# Reading an antibody interface through its mutants

The target is a DUF2007 domain-containing protein from Alphaproteobacteria.

Target sequence: MIAIIKTNNPVTMSFARSVLQDSDIGFFMADVNASILEGSVGAILIRLMIIDEDEADARKALIAAGLEKELEPPSK

Starting antibody variable domains: VH: EVQLVESGGGLVKPGGSLKLSCAASGFAFQFRSMSWVRQTPEKRLEWVAMIRWENNEQYYPDSVKGRFTISRDNAKNTLYLQMSSLRSEDTAMYYCARSGFLFKFNYWGQGTLVTVSA VL: DIQMTQSPASQSASLGESVTITCLASQTIGTRLAWYQQKPGKSPQLLIYAASTLEDGVPSRFSGSGSGTKFSFKISSLQAEDFVSYYCQQLYSLPWTFGGGTKLEIK

In silico complex, binder last:
Amino acid sequence: MIAIIKTNNPVTMSFARSVLQDSDIGFFMADVNASILEGSVGAILIRLMIIDEDEADARKALIAAGLEKELEPPSK
Amino acid sequence: EVQLVESGGGLVKPGGSLKLSCAASGFAFQFRSMSWVRQTPEKRLEWVAMIRWENNEQYYPDSVKGRFTISRDNAKNTLYLQMSSLRSEDTAMYYCARSGFLFKFNYWGQGTLVTVSA
Amino acid sequence: DIQMTQSPASQSASLGESVTITCLASQTIGTRLAWYQQKPGKSPQLLIYAASTLEDGVPSRFSGSGSGTKFSFKISSLQAEDFVSYYCQQLYSLPWTFGGGTKLEIK
């Protein structure tokens, strides 16, 4: 599993999810730094996670939808 | 490395029931939508059920709706098709397939034969 | 439901020739069309998706084209193993429907 997007913007997350759903690309959401935030420091980032094999296809779909600036760096 | 192995086919009388299984391996089953596709003796292909990876939403064509139920067990990497009120026109080879991803069915099992005959 | 009309139902050809198979959709399906090969006694195998994109590992003698309602599938330089059956499938809307198939026979 890799994180394709990390964001605290719920509109961005909702849109990214809908793009992946349209192409039936599997995903789940995970909190980033939830254990670090127990002291109420910093913003909560939600990670949009996909399986490693889908990275190239997921990146293409998200770029075509206008989300290139939101993408995490390629995992390689 | 991806493998899909169907089982549970056989001979059943009209009005009867049968449950098919599909054992999956070699991929992250829980993140893939899965389908059943049947091939009639006339060699026509018909999609008959899909279960989505998210929320286990289920979809059926009108020809089997209310009689067939697709389900999955992600802990066992297994897809199921419960068939009831079977009719002679349900006679077919039933394939398990990985479906929907990028609008393609890229992996299929070898099939299990269901024969509905008096 | 979207009906897929595949033609011809059967086709004879010789080794090294080219053949073209057509699918017509009863309404626009964009490019959400797949082509499958099925050898006797085997399950279907994906060759082409998105109308024209070859699945990994598929020989380049297979090609697909079209959008909207009319789609073509071409095999160039026929090999002996190509004389089997072929199906199209639309994946635009549920229920996902298949063409009736084309059996390719050696002349």

Residues are numbered sequentially along each chain. Nothing here is measured: structures and outcomes alike come from computer predictions.

The starting antibody sits mainly on the target loop spanning D24 to F27. Heavy-chain F31, W53, F101, L102 and F103 pack around it, while heavy-chain R32 and R52 form salt bridges with target D54 and D24. Each mutant is built on the baseline, the best design so far, and compared with it.

## Heavy-chain F to L at position 31, light-chain T to Q at position 53

Heavy-chain F31 rests against target M1, G26, F27, F28 and I51; light-chain T53 has no steady contact. How do these mutations alter the interaction?

Result: The predicted interaction is greatly enhanced, making this the baseline. Heavy-chain L31 keeps only target M1 and I51, light-chain Q53 grazes target K60, and heavy-chain positions 101 to 103 shift their contacts. Leucine may fit more easily, but neither mutation is isolated.

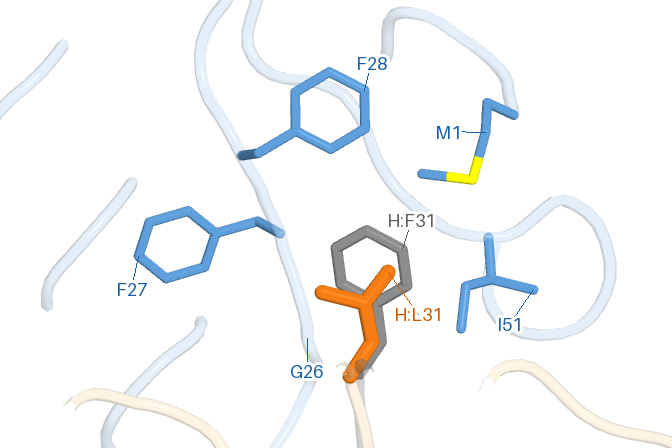
Heavy-chain F to L at position 31 near target M1, F27 and I51, with the old side chain gray, the new orange and the target blue. In every panel, a dashed line is a polar contact in that particular model; only those that persist from model to model count as bonds in the text.

## Heavy-chain R to Q at position 32, R to Y at 98, G to S at 100, L to P at 102

Both arginines pair with target E53, and heavy-chain R32 also with D54. Heavy-chain G100 skims target S23 and D24, and L102 bonds backbone to backbone with S23. Could you order this mutant without risking binding?

Result: No, predicted binding drops sharply, and the baseline stays. No reliable pose emerges. Two charges that complement an acidic patch are gone, and proline cannot donate a backbone hydrogen bond.

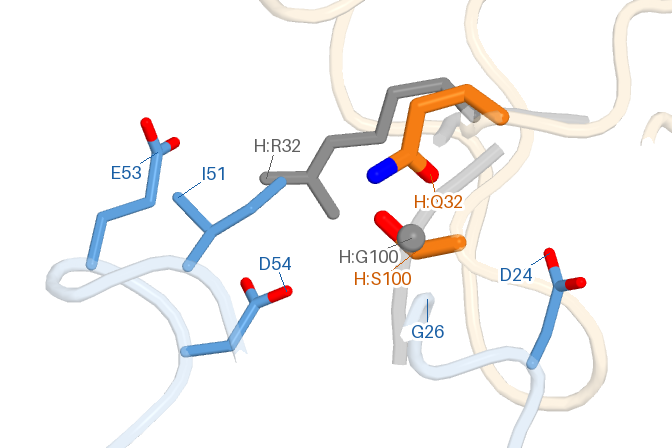
Heavy-chain R to Q at position 32 and G to S at 100, overlaid on the baseline near target D24, E53 and D54.

## Heavy-chain A to G at position 28, L to W at 31, R to E at 32, R to M at 52

Heavy-chain A28 and L31 border target I51. Heavy-chain R32 pairs with target E53 and D54, and R52 holds target D24 and the Q21 backbone. What would you anticipate?

Result: A steep predicted decline, with no dependable pose, so the mutant is dropped. Glutamate probably repels the acidic patch, and methionine cannot form a salt bridge.

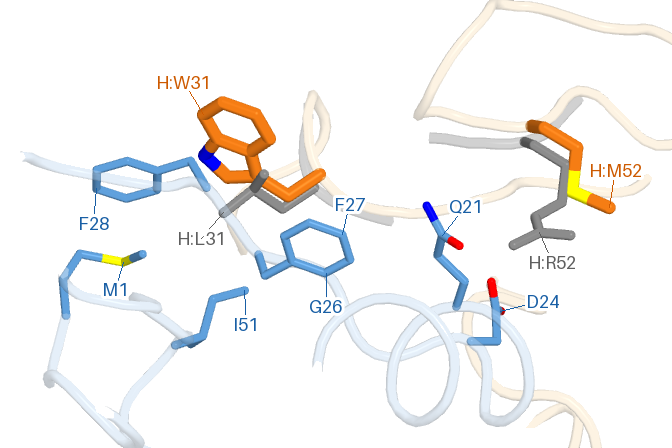
Heavy-chain R to M at position 52 and L to W at 31, overlaid on the baseline near target Q21, D24 and I51.

## Heavy-chain R to G at position 32, F to H at 103

The arginine bridges target E53 and D54; the phenylalanine lies against target D24. What happens to the interaction?

Result: It is predicted to be much diminished, and the baseline holds. The pose is uncertain. Losing the salt bridges is a plausible cause, though histidine may contribute.

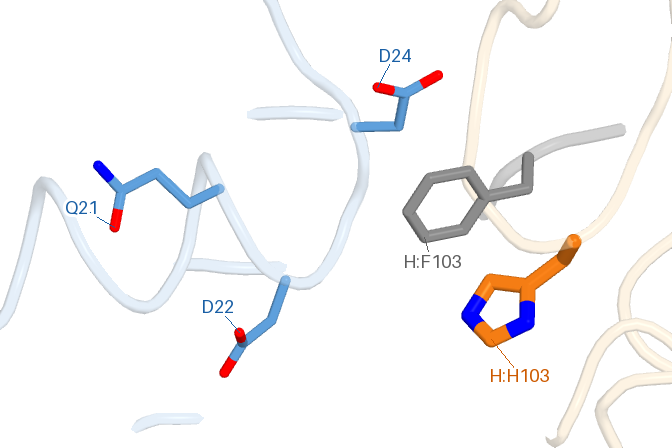
Heavy-chain F to H at position 103, overlaid on the baseline near target D22 and D24.

## Heavy-chain S to D at position 99, G to L at 100, L to I at 102, F to W at 103

All four original residues line target S23 or D24, the first two only lightly. Is this a safe order?

Result: No, modelled binding falls heavily, and the mutant is set aside without a trustworthy pose. Aspartate may repel target D24, and the added bulk may crowd the loop.

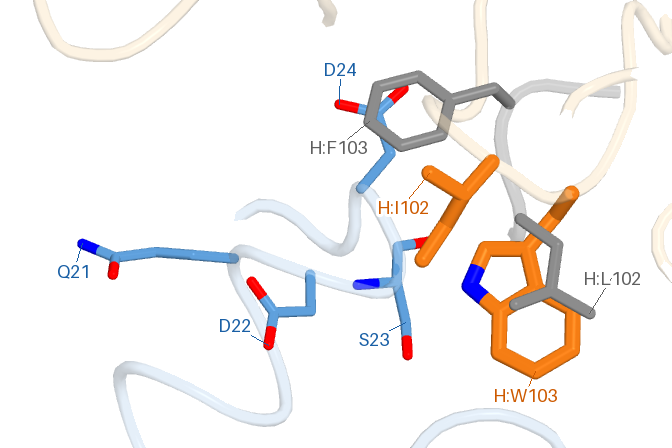
Heavy-chain F to W at position 103 and L to I at 102, overlaid on the baseline near target S23 and D24.

## Heavy-chain L to F at position 31, S to G at 33, F to W at 101 and 103

Heavy-chain L31 touches target M1 and I51, and F101 touches target S23, I25, D57 and A61. Heavy-chain S33 hydrogen-bonds to target D24, where F103 packs. What outcome do you expect?

Result: A large predicted decline leaves the baseline in place. No clear pose forms, perhaps because larger rings crowd the site while glycine removes a hydrogen bond.

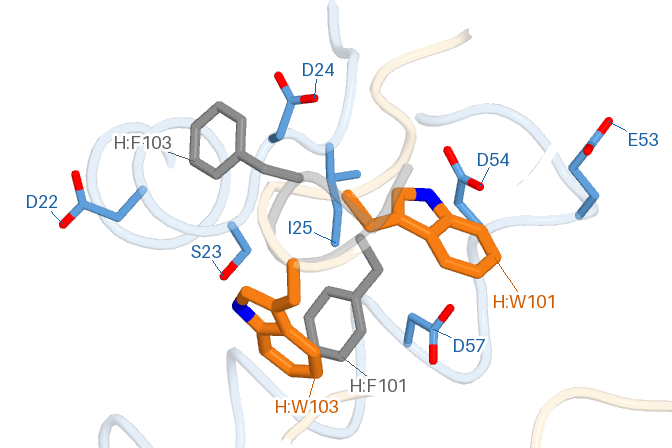
Heavy-chain F to W at positions 101 and 103, overlaid on the baseline near target D24, I25 and D57.

## Heavy-chain R to I at position 32, S to L at 99, G to Y at 100, F to L at 103

The arginine engages target E53 and D54; the others sit by target D24. How does the interaction respond?

Result: The computed interaction weakens greatly, with no reliable pose, so nothing is kept. Hydrophobic bulk probably suits these acidic surfaces poorly.

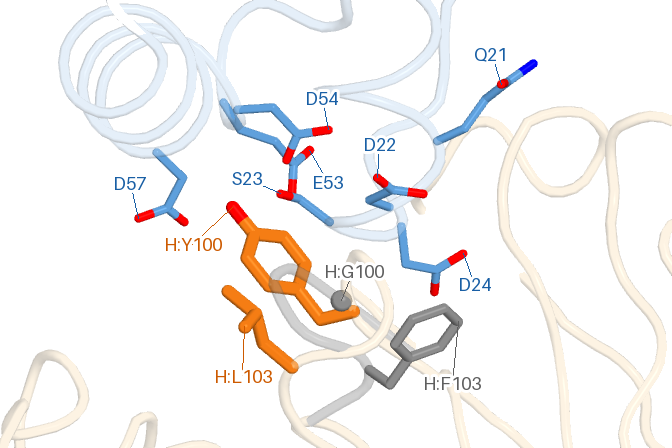
Heavy-chain F to L at position 103 and G to Y at 100, overlaid on the baseline near target S23, D24 and D54.

## Heavy-chain R to K at position 32, R to G at 52, F to W at 101, L to R at 102

The arginines pair with target E53, D54 and D24. Heavy-chain F101 covers target I25, and L102 meets target S23. Could you order this without worry?

Result: No, binding is predicted to plunge, and the baseline stands. The pose is unresolved. Lysine preserves one charge, but glycine abandons target D24, which may matter more.

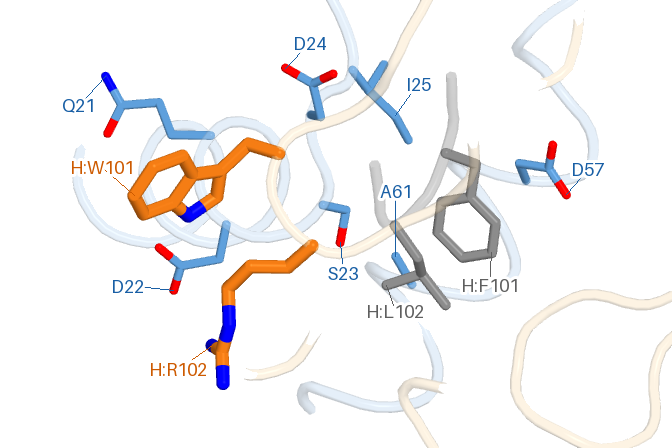
Heavy-chain F to W at position 101 and L to R at 102, overlaid on the baseline near target S23, I25 and D57.

## Heavy-chain E to Y at position 54, F to P at 101

The glutamate pairs with target R17 and hydrogen-bonds to Q21. The phenylalanine touches target S23, I25, D57 and A61. What would you anticipate?

Result: A predicted improvement, and a new baseline. Heavy-chain Y54 packs against target Q21, and P101 against target I25, D54 and D57. Proline may steady the binding loop, and removing a negative charge may suit this acidic target; their shares are unknown.

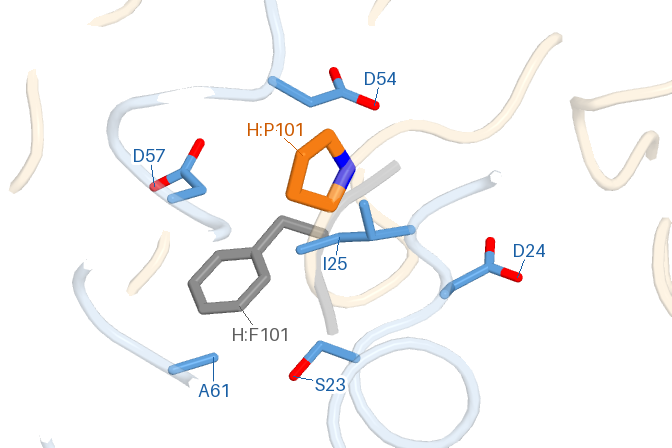
Heavy-chain F to P at position 101 near target I25, D54 and D57.

## Heavy-chain R to P at position 32, S to P at 99

The arginine contacts target I51, E53 and D54; the serine brushes target D24. How is the interaction altered?

Result: It is severely diminished in the model, so neither mutation stays. No convincing pose appears. The prolines remove salt bridges and may distort both loops.

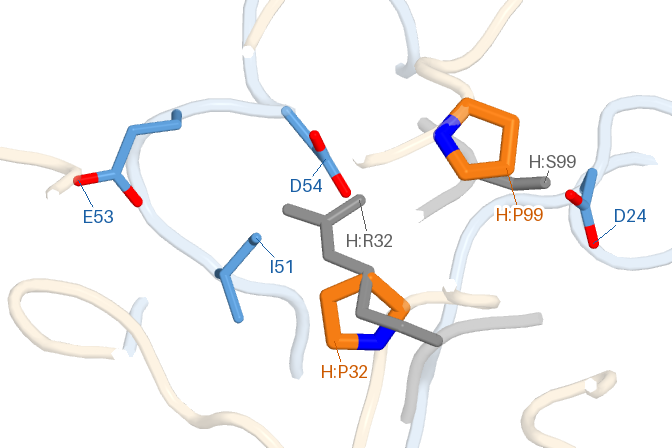
Heavy-chain R to P at position 32 and S to P at 99 near target D24, E53 and D54.

## Heavy-chain E to D at position 57, S to H at 99

The glutamate has no steady contact, and the serine just reaches target D24. Is binding safe?

Result: No, predicted binding drops, and the baseline remains. Heavy-chain H99 hydrogen-bonds to target D24, but heavy-chain R52 loses both D24 and Q21. Histidine seems to displace a more valuable partner.

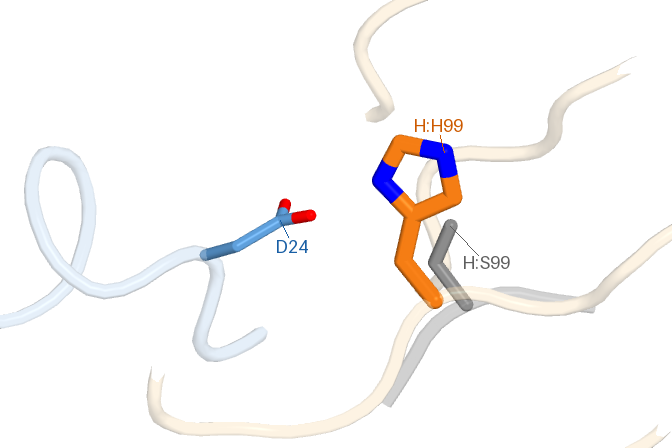
Heavy-chain S to H at position 99 beside target D24.

## Heavy-chain Y to F at position 54, F to W at 103

The tyrosine lies on target Q21, the phenylalanine on target D24. What do you expect?

Result: A predicted decline, so the mutant is discarded. Heavy-chain F54 retains target Q21, and W103 gains a hydrogen bond to the target D22 backbone. However, heavy-chain L102 stops packing against target S23, suggesting that tryptophan crowds its neighbor.

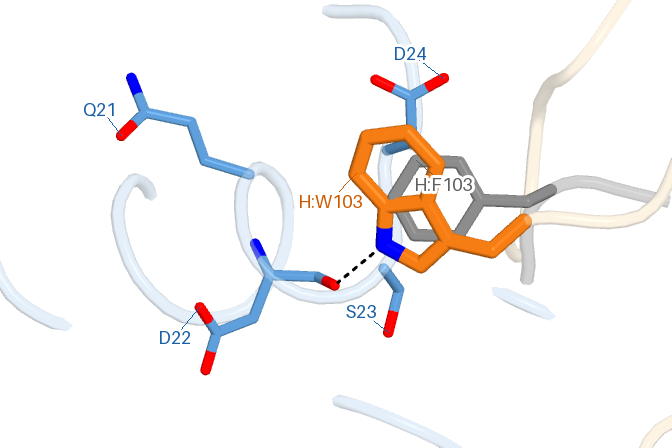
Heavy-chain F to W at position 103 near target D22, S23 and D24.

## Heavy-chain A to P at position 28, E to D at 57; light-chain Q to T at 53, L to Y at 94

Only light-chain Q53 has a steady contact, a hydrogen bond to target K60. How does the interaction change?

Result: The modelled interaction is enhanced, and this becomes the baseline. Heavy-chain P28 packs against target I51, light-chain T53 merely grazes target K60, and the other two make no steady contact. The added hydrophobic packing may help, though no mutation is isolated.

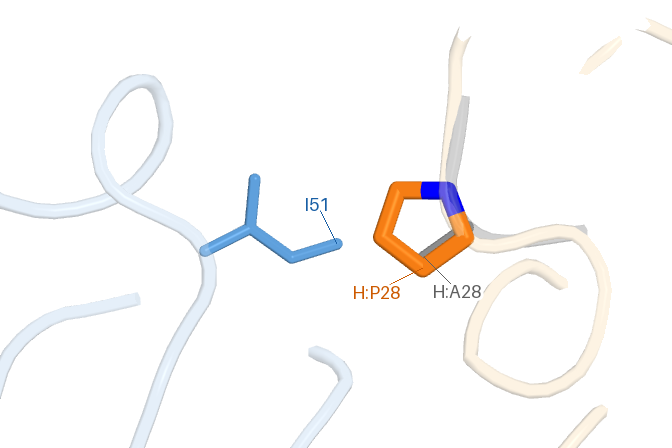
Heavy-chain A to P at position 28 beside target I51.

## Heavy-chain Q to E at position 30, light-chain T to N at 31

Neither residue steadily touches the target. Could you order this safely?

Result: Yes, predicted binding holds about steady, and the baseline is retained. Neither replacement finds a partner, which likely explains the indifference.

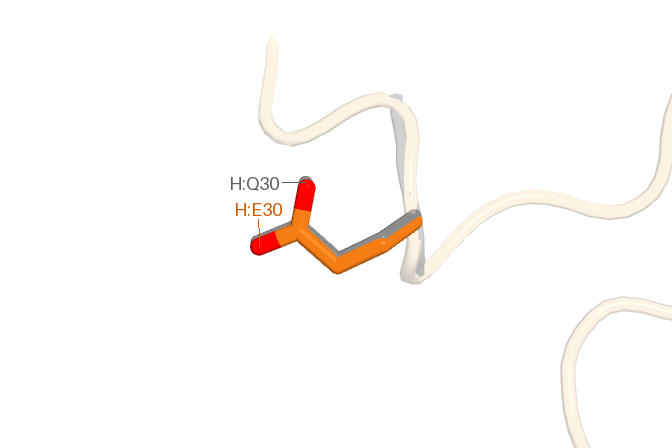
Heavy-chain Q to E at position 30, with no target residue close enough to draw.

## Heavy-chain N to G at position 55, light-chain G to N at 30

Both residues lack lasting target contacts. What would you anticipate?

Result: Essentially no predicted change, so the baseline stays. The new residues also appear to lie outside the interface.

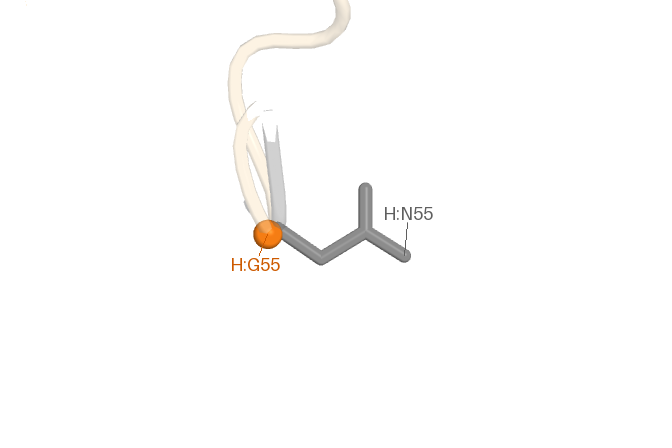
Heavy-chain N to G at position 55, with no target residue in drawing range.

## Light-chain T to N at position 31, R to K at 32

The threonine has no steady contact; the arginine now only brushes target D22. How is the interaction affected?

Result: The predicted interaction is about the same, and the baseline continues. Neither replacement holds the target, while heavy-chain G100 gains a backbone hydrogen bond to target D24. This arginine seems peripheral.

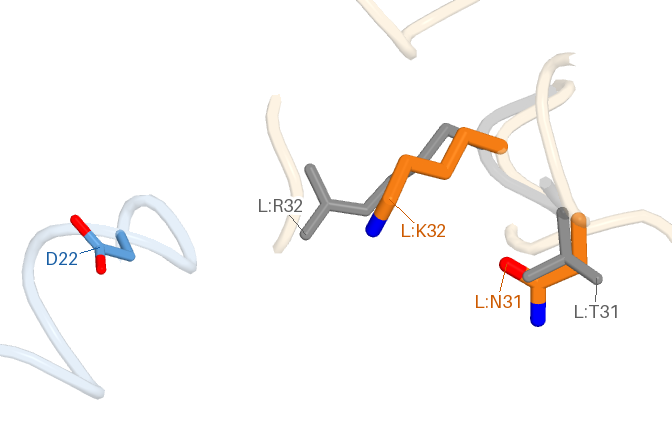
Light-chain R to K at position 32 and T to N at 31 near target D22.

## Heavy-chain R to Y at position 32, R to E at 98

Both arginines pair with target E53, and heavy-chain R32 also contacts target D54 and I51. Would you order this mutant?

Result: No, predicted binding drops sharply, and it is not kept. Heavy-chain Y32 touches target I51 and hydrogen-bonds to D54, but E98 has no partner and R52 loses the target Q21 backbone. A hydrogen bond apparently cannot replace the lost charge pairing.

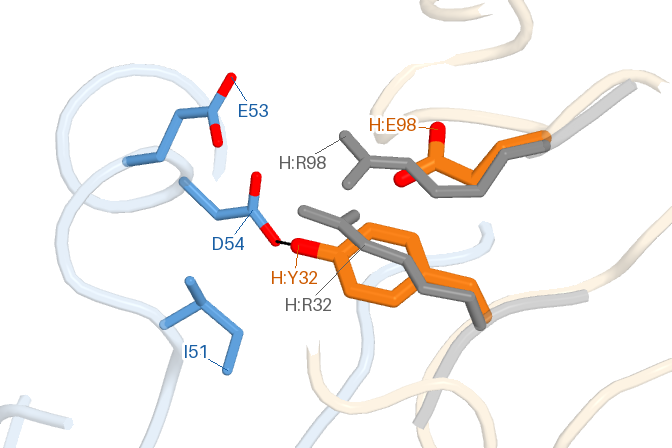
Heavy-chain R to Y at position 32 and R to E at 98 near target I51, E53 and D54.

## What this target wants

The best design carries heavy-chain P28, L31, Y54, D57 and P101, plus light-chain Y94. It has a confident modelled interface and is predicted to bind far better than the start.

Final sequence: VH: EVQLVESGGGLVKPGGSLKLSCAASGFPFQLRSMSWVRQTPEKRLEWVAMIRWYNNDQYYPDSVKGRFTISRDNAKNTLYLQMSSLRSEDTAMYYCARSGPLFKFNYWGQGTLVTVSA VL: DIQMTQSPASQSASLGESVTITCLASQTIGTRLAWYQQKPGKSPQLLIYAASTLEDGVPSRFSGSGSGTKFSFKISSLQAEDFVSYYCQQLYSYPWTFGGGTKLEIK

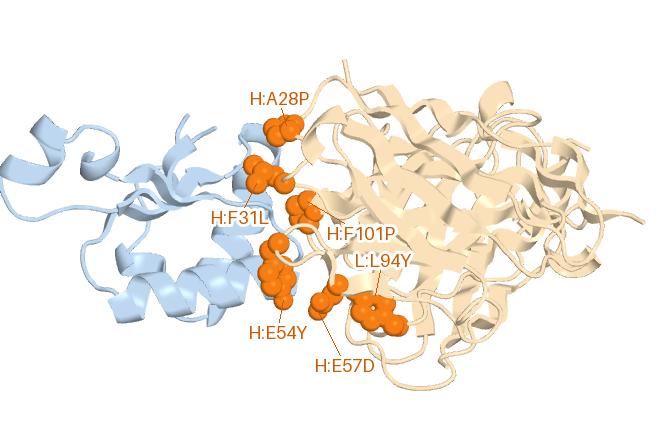
The final complex, with the target pale blue, the antibody pale orange and side chains differing from the start as orange spheres.

The predictions favor positive charge facing the target's acids: heavy-chain R32 at E53 and D54, R98 at E53, R52 at D24, and K104 at D57. Every mutant replacing heavy-chain R32 fares far worse, although each carries other mutations. Heavy-chain S33 and light-chain Y49 add hydrogen bonds to target D24 and D57.

Around these anchors, the predictions favor compact hydrophobic residues: heavy-chain P28 and L31 at target I51, P101 at target I25, and L102 with its backbone bond to target S23. Aromatic heavy-chain W53, Y54 and F103 cover target I25 to F27, Q21 and D24, respectively.

They argue against removing the heavy-chain arginines, enlarging heavy-chain S99 or G100, or putting tryptophan at heavy-chain positions 101 or 103. A new hydrogen bond seems a poor trade when it disturbs an existing salt bridge.